A cysteine near the end of a helix, flanked by an arginine and a short proline-bearing loop, marks the site examined here on a DciA family protein from Streptomycetaceae. The binder is a nanobody, numbered sequentially along its chain. Every structure and binding outcome below is a prediction, with no measurement behind it.

Target: MSLRTPEWFAPLDRWWLPAVGQDLARNVTPLGLDGQDRLHLTCSTRVWQIQTRLLEQPLTTRVNRCTPQTVAGIVAHVAGQR

Starting nanobody: QVQLVESGGGLVQAGGSLRLSCAASGLTISDYKMGWFRQAPGKEREFVAAIMVSGITFYADSVKGRFTISRDNSKNTQYLQMNSLKPEDTAVYYCAASGPNRGLRPGTVQYWGQGTQVTVSS

The two are predicted to dock like this:
Amino acid sequence: MSLRTPEWFAPLDRWWLPAVGQDLARNVTPLGLDGQDRLHLTCSTRVWQIQTRLLEQPLTTRVNRCTPQTVAGIVAHVAGQR
Amino acid sequence: QVQLVESGGGLVQAGGSLRLSCAASGLTISDYKMGWFRQAPGKEREFVAAIMVSGITFYADSVKGRFTISRDNSKNTQYLQMNSLKPEDTAVYYCAASGPNRGLRPGTVQYWGQGTQVTVSS
């Protein structure tokens, strides 16, 4: 499944940082939207991946207050995991 | 029951400025994504600017650096400051509002105003 980045997606500090705060934003980075409008995230560690998944609903709500288009949810990945 | 009423449009020379206002009733603008769209004759309605529930702003590339969206929650009113106006900015300008779980595409906008004409002469 290929991800897409709409025009509002960059720069991330315009919407992502305000939506989720500095601590999460340093460890979790948006990659793009899939065909179901879910926001794909890359996490620096497995701990951040687990925490991000547990917080899906509040993170989705926070993101949707900061973006001109809505996301339907999140999909969290770990960066460089084999 | 929801009403969005634009004002501040008019005729202005190229290089001039206008400030549009959109007064809302029946909703609290701080709970909504608020925006401005415009439509020139024979063209589709196009996005101009938006202010999110969070206060974050977005602009069409054609107006970046010239237009500024803002809101005054105490007056339940949003504004569009338009500077360095060009003849290409001539259009009917529409106020738009959508709840936080809706987008600001023309097909997903929840509420529209009646529009205000802006005409920029060369």
């Amino acid at each position: 499944m290929s991800l897409r980045t709409p025009e509002w997606f960059a720069p991330l500090d315009r919407w992502w940082l305000p939506a989720v705060g500095q601590d999460l934003a340093r460890n979790v980075t948006p990659l793009g939207l899939d065909g179901q409008d879910r926001l794909h995230l890359t996490c620096s560690t497995r701990v951040w991946q687990i925490q991000t998944r547990l917080l899906e609903q509040p993170l989705t709500t926070r993101v949707n207050r900061c973006t001109p288009q809505t996301v339907a949810g999140i999909v969290a990945h770990v960066a460089g995991q084999r | 029951q929801v009403q969005l009423v634009e004002s501040g449009g008019g005729l202005v020379q190229a290089g001039g400025s206008l400030r549009l206002s959109c007064a809302a009733s029946g909703l609290t603008i701080s709970d909504y994504k608020m925006g401005w769209f415009r439509q020139a004759p024979g063209k589709e309605r196009e996005f101009v600017a938006a202010i999110m529930v969070s206060g974050i702003t977005f602009y069409a590339d054609s107006v970046k650096g010239r237009f500024t969206i803002s809101r005054d929650n105490s007056k339940n009113t949003q504004y569009l400051q338009m500077n360095s106006l060009k003849p290409e900015d001539t259009a009917v300008y529409y106020c738009a509002a959508s709840g936080p779980n809706r987008g600001l595409r023309p097909g997903t906008v929840q509420y529209w105003g009646q529009g205000t004409q802006v005409t920029v002469s060369s």

Each design is compared with the reference, the best so far, which at first is the starting nanobody. The residues we change are the binder's, and those they touch are the target's.

What is your verdict on Phe58 to Ile with Gly103 to Ser: help, hindrance or neither? Phe58, in CDR2, lies against the target's Trp8, Arg14, Thr67 and Pro68, while Gly103, in CDR3, grazes Pro68 through Thr70. A predicted hindrance. No reliable pose emerges; perhaps isoleucine cannot cover the ring's broad footprint, though serine may share the blame.

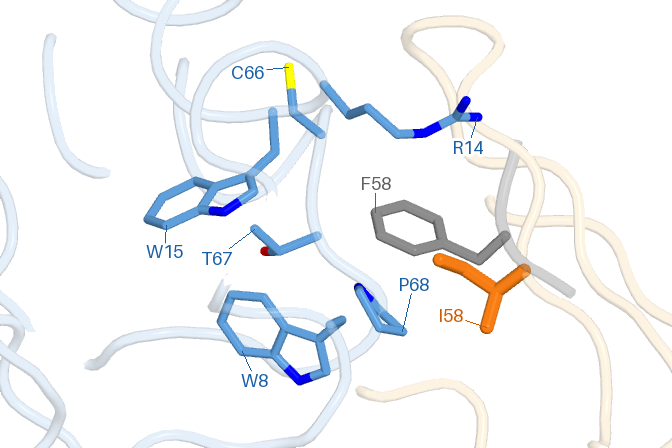
Phe58 to Ile near Trp8, Arg14 and Pro68, with the old side chain gray, the new one orange and target residues blue. In every panel, a dashed line is a polar contact in that particular model; the text follows the consensus of the predictions, so the two can differ.

If we introduce Val53 to Ser and Leu104 to Gly, should the binder improve? Val53 rests on Arg65, and Leu104 hydrogen-bonds to Pro68, backbone to backbone. No, expect no meaningful change. Ser53 only brushes Arg65, Gly104 holds no lasting contact, and the binder's Arg105 releases Gln69. The binder's Ser54 now leans on Arg65, possibly compensating.

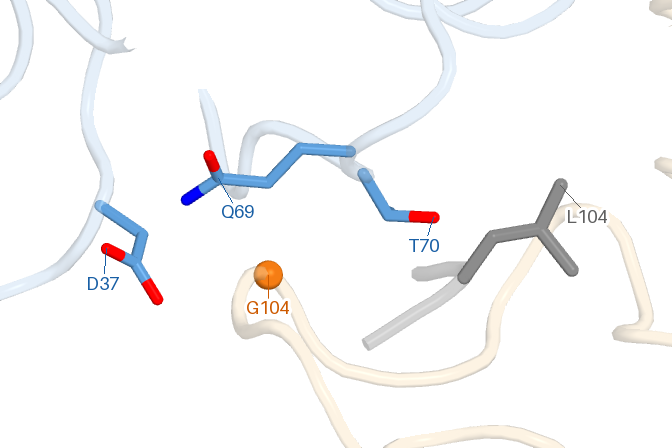
Leu104 to Gly near Gln69 and Thr70, with the old binder overlaid on the new pose.

Does a design with Lys33 to Ser and Ile56 to Leu lose or gain affinity? Lys33, in CDR1, hydrogen-bonds to the backbone of Asn64 and Thr67; Ile56 nestles against Arg14, Pro18 and Cys66. It is predicted to lose heavily, and its placement is uncertain. Serine is probably too short to replace lysine's bonds, and leucine's different branching may also fit poorly.

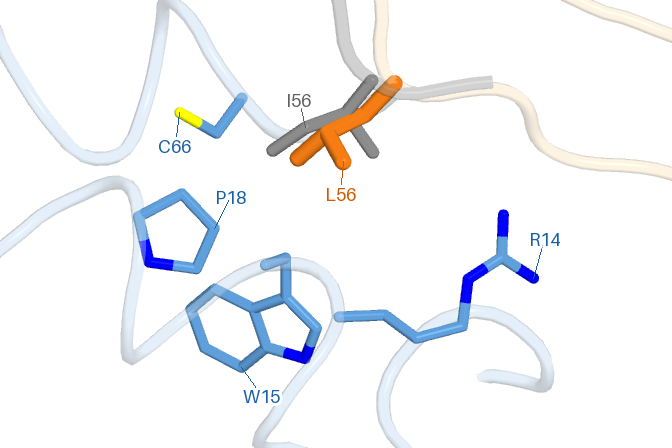
Ile56 to Leu beside Arg14, Pro18 and Cys66.

Do Met52 to Ile and Arg102 to Thr make a weaker binder? Met52 covers Cys66, Thr67 and Pro68, whereas Arg102 hardly reaches Thr70. Not weaker; stronger, in fact, by prediction, and this becomes the reference. Ile52 keeps only Cys66, and Thr102 stays peripheral. The binder's Lys33, Thr57 and Phe58 add contacts with Pro68, Arg14 and Trp15 respectively, while its Val53 and Ser54 lose their hold on Arg65. This mixed exchange does not clearly explain the gain.

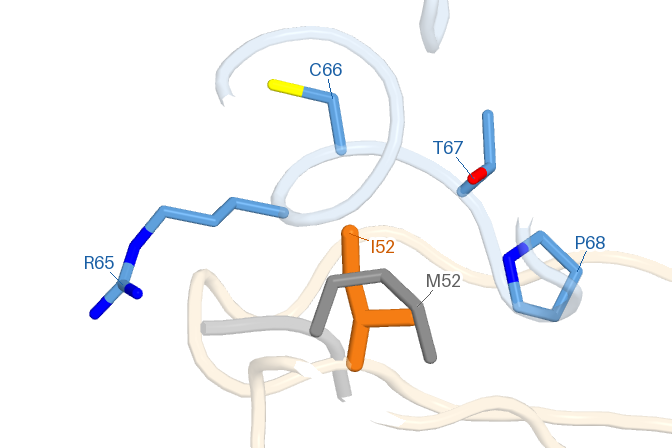
Met52 to Ile beside Cys66, Thr67 and Pro68.

Would Leu104 to Val with Arg105 to Glu help or hinder? Leu104 now touches Pro68 and bonds through its backbone to Pro68 and Gln69. Arg105, though near the positive Arg4, forms a salt bridge with Asp37, lies along Gln69 and bonds to Thr70's backbone. A severe hindrance in the model, leaving no dependable pose. Glutamate could be repelled by Asp37, although valine's part is unresolved.

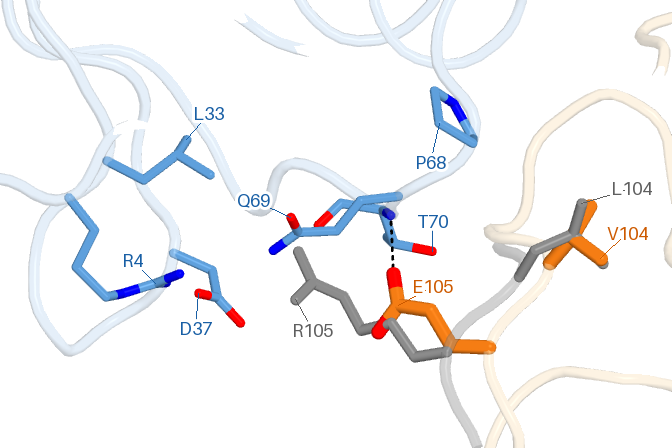
Arg105 to Glu and Leu104 to Val near Asp37, Pro68 and Gln69.

Should we expect improvement from Lys33 to Asn and Phe58 to Tyr? Lys33 bonds to the Asn64 and Thr67 backbone and touches Pro68; Phe58 meets Trp8, Trp15 and Pro68. No, expect a steep decline. The complex cannot be placed with confidence. Tyrosine preserves the ring, so shortening the lysine seems the likelier cause.

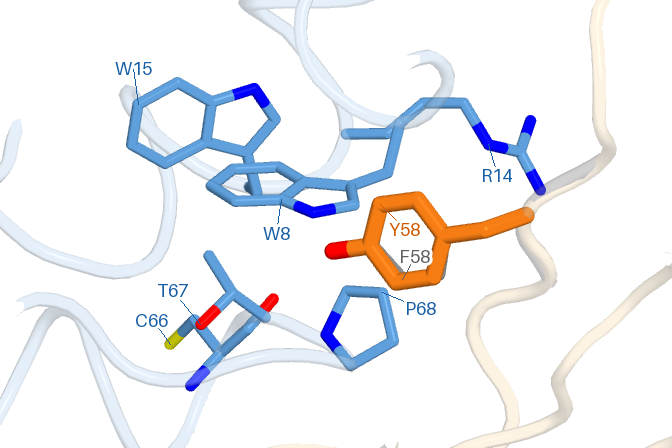
Phe58 to Tyr, overlaid on the earlier pose, near Trp8, Trp15 and Pro68.

Is affinity lost or gained with Gly103 to Ile and Arg105 to Ile? Gly103 skims Pro68 through Thr70, and Arg105 engages Asp37, Gln69 and Thr70. A large loss is predicted, with no trustworthy pose. Bulk at the glycine may crowd the target's loop, and isoleucine lacks arginine's long polar reach.

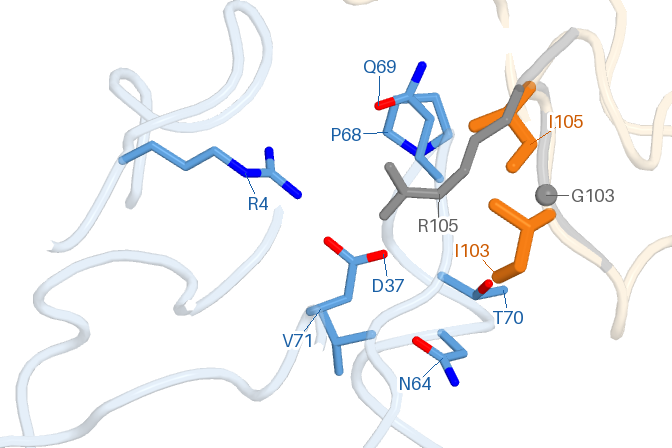
Arg105 to Ile and Gly103 to Ile, overlaid on the earlier pose, near Asp37, Gln69 and Thr70.

Might Thr57 to Glu and Tyr59 to Asn weaken the binder? Thr57 bonds to Arg14 through both backbone and side chain, while Tyr59 scarcely meets Glu7. Not weaker, just equivalent in the model, so the reference stands. Glu57 keeps only the backbone bond and Asn59 remains marginal, suggesting that neither original side chain matters much.

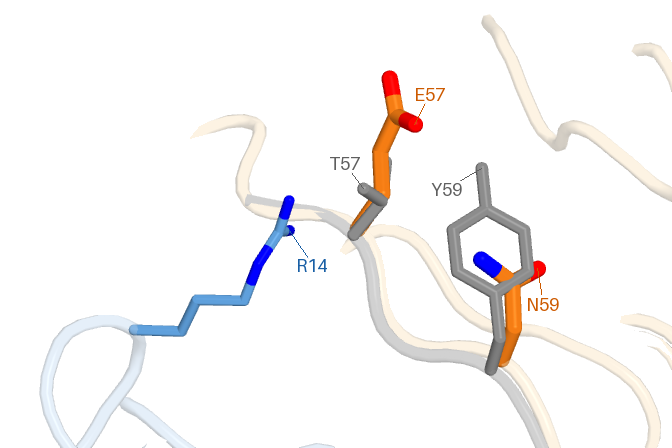
Thr57 to Glu and Tyr59 to Asn, with the target's Arg14.

How would you judge Lys33 to Asn paired with Tyr59 to Arg? Lys33 holds Asn64, Thr67 and Pro68, and Tyr59 is only faintly in touch with Glu7. A major predicted hindrance, without a credible pose. Replacing Lys33 has now gone badly with different partners, which points to the lysine without isolating it.

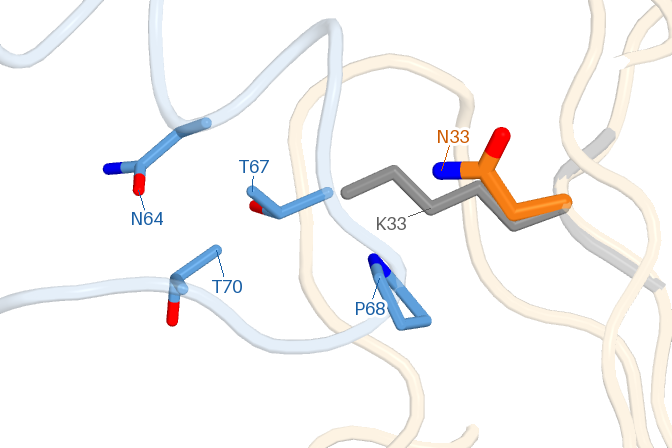
Lys33 to Asn, overlaid on the earlier pose, near Asn64, Thr67 and Pro68.

If we make Ile52 to Val and Arg105 to Lys, should binding improve? Ile52 touches just Cys66, while Arg105 reaches Asp37, Gln69 and Thr70. Yes, a large improvement is expected, and we carry both forward. Val52 spans Cys66, Thr67 and Pro68; Lys105 keeps only Gln69, giving up the salt bridge but also the proximity to Arg4. The binder's Val53 and Ser54 regain Arg65, and its Lys33 bonds to Gln69's backbone, though some contacts elsewhere lapse. The smaller valine may let CDR2 settle closer.

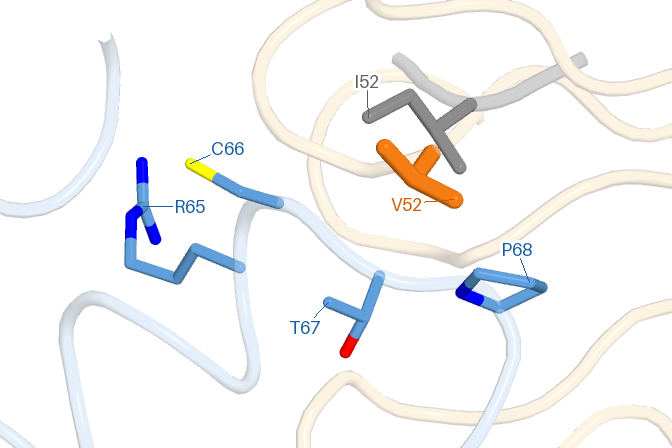
Ile52 to Val beside Cys66, Thr67 and Pro68.

Do we gain or lose with Val52 to Leu and Lys105 to Arg? Val52 sits on Cys66 through Pro68, and Lys105 on Gln69. Predicted affinity drops sharply. Arg105 recovers the Asp37 salt bridge, but Leu52 misses Pro68, and the binder's Lys33 loses Pro68 and Gln69. Leucine, branching farther from the backbone, may hold the surfaces apart.

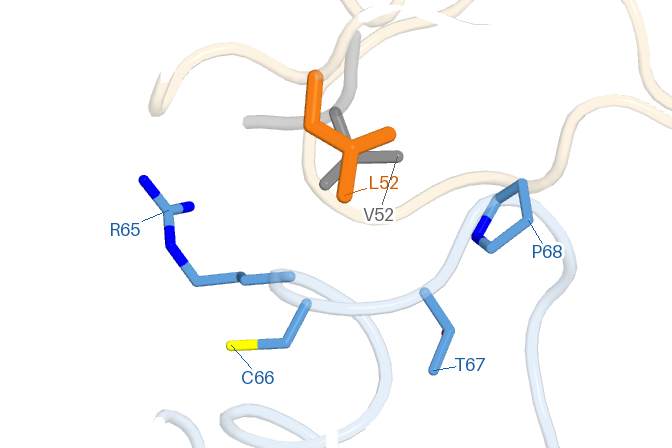
Val52 to Leu beside Cys66, Thr67 and Pro68.

Is the binder weaker with Val52 to Thr and Lys105 to Arg? Again we start from valine on Cys66 through Pro68 and lysine on Gln69. No, it is computed to be equivalent, and the reference stays. Thr52 retains valine's contacts and bonds to Arg65's backbone, while Arg105 bonds to Gln69. This design differs from the previous one only at position 52, so threonine outperforms leucine, probably because it shares valine's compact shape.

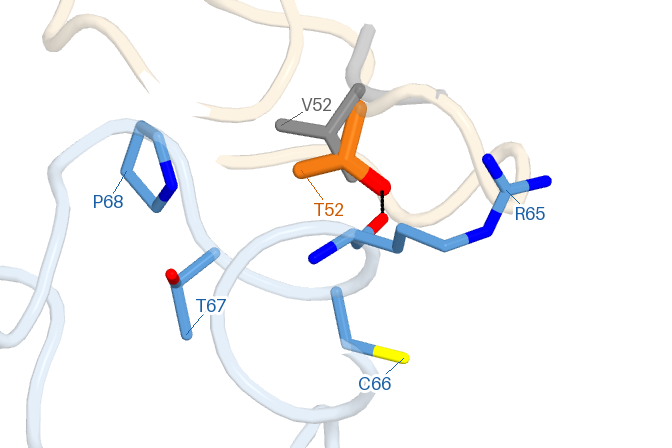
Val52 to Thr beside Arg65, Cys66 and Pro68.

Are Val53 to Ser and Phe58 to Asn a help, a hindrance or neither? Val53 leans on Arg65; Phe58 spreads across Trp8, Arg14 and Cys66 through Pro68. A serious hindrance, the model says. Ser53 bonds to Arg65's backbone, but Asn58 retains only Pro68. Since Ser53 was tolerated earlier, the missing ring is the likelier cause.

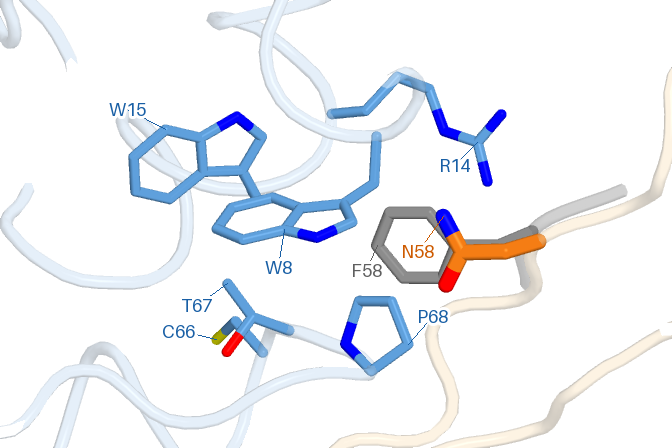
Phe58 to Asn near Trp8, Arg14 and Pro68.

Should Ser54 to Asp with Asn101 to Leu improve matters? Ser54 hydrogen-bonds to Arg65's backbone and touches Cys66, while Asn101 grazes Asn64 and Thr70. No, expect a large decline. Asp54 trades serine's contacts for a salt bridge with Arg65, and Leu101 stays on the fringe. An exposed charge pair may be poor compensation for a close backbone fit.

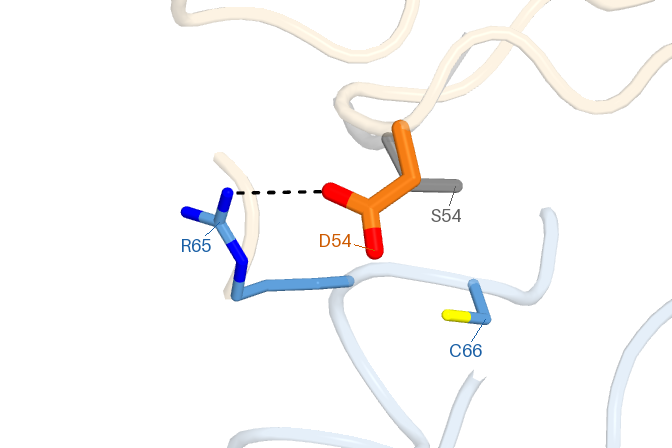
Ser54 to Asp beside Arg65 and Cys66.

Does affinity rise or fall if Ser54 to Asp comes with Asn101 to Arg? Ser54 again starts against Arg65 and Cys66, with Asn101 at the edge of Asn64 and Thr70. It is predicted to fall, though less steeply. Asp54 pairs with Arg62 and Arg65 and keeps the backbone-to-backbone bond, while Arg101 hardly touches Thr70. Arginine thus does better than leucine here, yet the salt bridges may still not repay the loss of serine's hydroxyl.

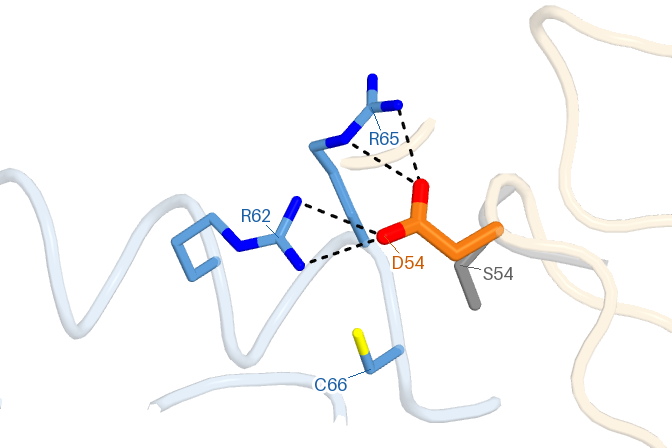
Ser54 to Asp beside Arg62, Arg65 and Cys66.

Would Pro100 to Ile and Leu104 to Asn give a weaker binder? Pro100 brushes Asn64 and Thr70, and Leu104's backbone bonds to Pro68 and Gln69. Yes, weaker by prediction. Ile100 meets Asn64 and the binder's Lys33 gains Thr70, but Asn104 and the binder's Lys105 lose their grip. Removing proline's rigidity may reshape CDR3.

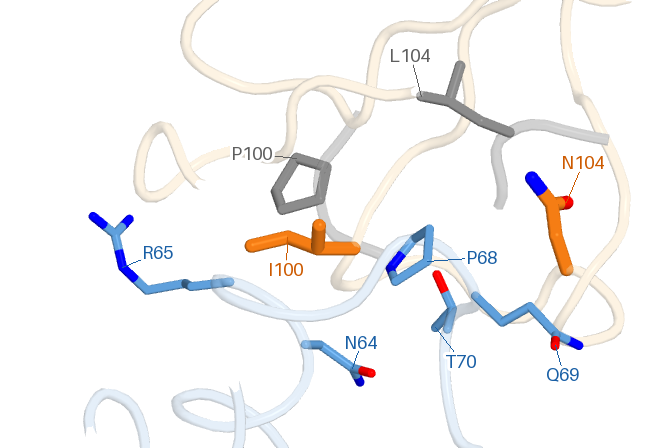
Pro100 to Ile and Leu104 to Asn near Asn64, Pro68 and Gln69.

What do you make of Ile56 to Leu with Leu104 to Phe? Ile56 fits against Arg14, Pro18 and Cys66, while Leu104 bonds to Pro68 and Gln69. A large predicted hindrance. Phe104 preserves those backbone bonds, but Leu56 exchanges Arg14 and Pro18 for Trp15. That shift suggests isoleucine's shape matters beyond its hydrophobicity.

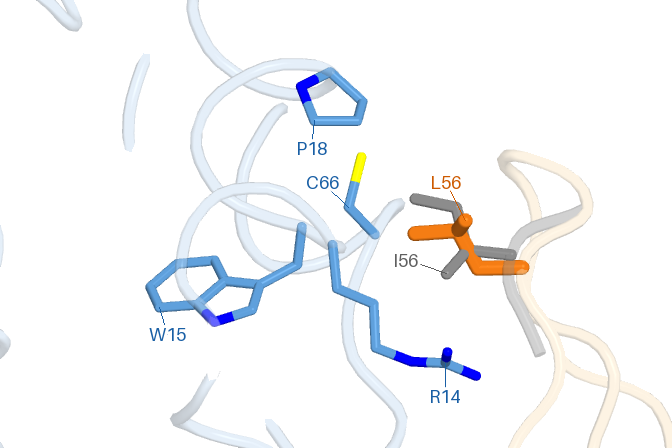
Ile56 to Leu among Arg14, Trp15, Pro18 and Cys66.

If we introduce Val53 to Gln and Phe58 to Tyr, should we expect improvement? Val53 rests on Arg65, and Phe58 on Trp8, Arg14 and Cys66 through Pro68. Yes, improvement is expected, making this the reference. Gln53 stays on Arg65, while Tyr58 keeps most of the ring's contacts and hydrogen-bonds to Cys66's backbone. The binder's Lys33 and Thr57 lose bonds to Gln69 and Arg14 respectively. Tyrosine's hydroxyl plausibly helps, though glutamine may contribute.

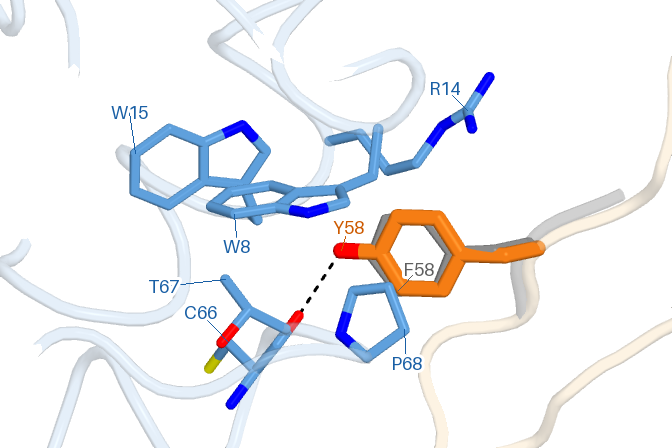
Phe58 to Tyr near Trp8, Arg14, Cys66 and Pro68.

That design is the best overall, with a confidently modelled interface and predicted binding far better than at the start. It carries Met52 to Val, Val53 to Gln, Phe58 to Tyr, Arg102 to Thr and Arg105 to Lys.

Final nanobody: QVQLVESGGGLVQAGGSLRLSCAASGLTISDYKMGWFRQAPGKEREFVAAIVQSGITYYADSVKGRFTISRDNSKNTQYLQMNSLKPEDTAVYYCAASGPNTGLKPGTVQYWGQGTQVTVSS

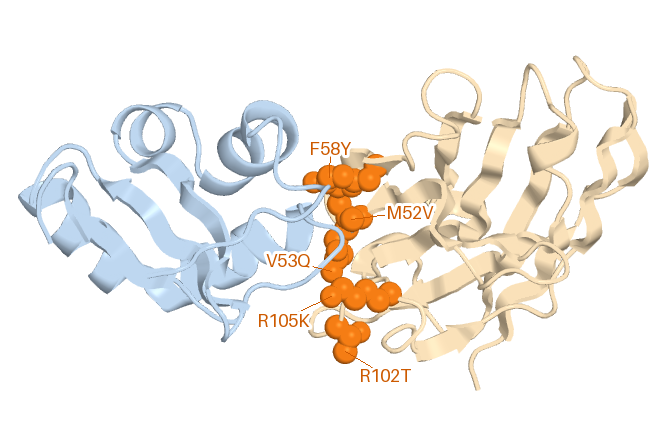
The final complex, with the target pale blue, the binder pale orange and the changed side chains as orange spheres.

The predictions favor a binder that fits closely along the target's Asn64 to Gln69 stretch and satisfies its backbone. On the binder, that means a long Lys33, a compact residue such as valine at 52, and a small hydrogen-bonding Ser54. Ile56 suits the target's Arg14, Pro18 and Cys66, and an aromatic ring at 58, tyrosine in the best design, spans its Trp8 to Pro68 surface. CDR3 does well with Gly103, Leu104 and a long positive side chain at 105, while positions 53, 57 and 59 appear more forgiving.

Because changes came in pairs, most individual preferences remain inferences. The predictions argue against shortening Lys33, placing leucine at 52 or 56, removing the ring at 58, or trading close backbone contacts for salt bridges.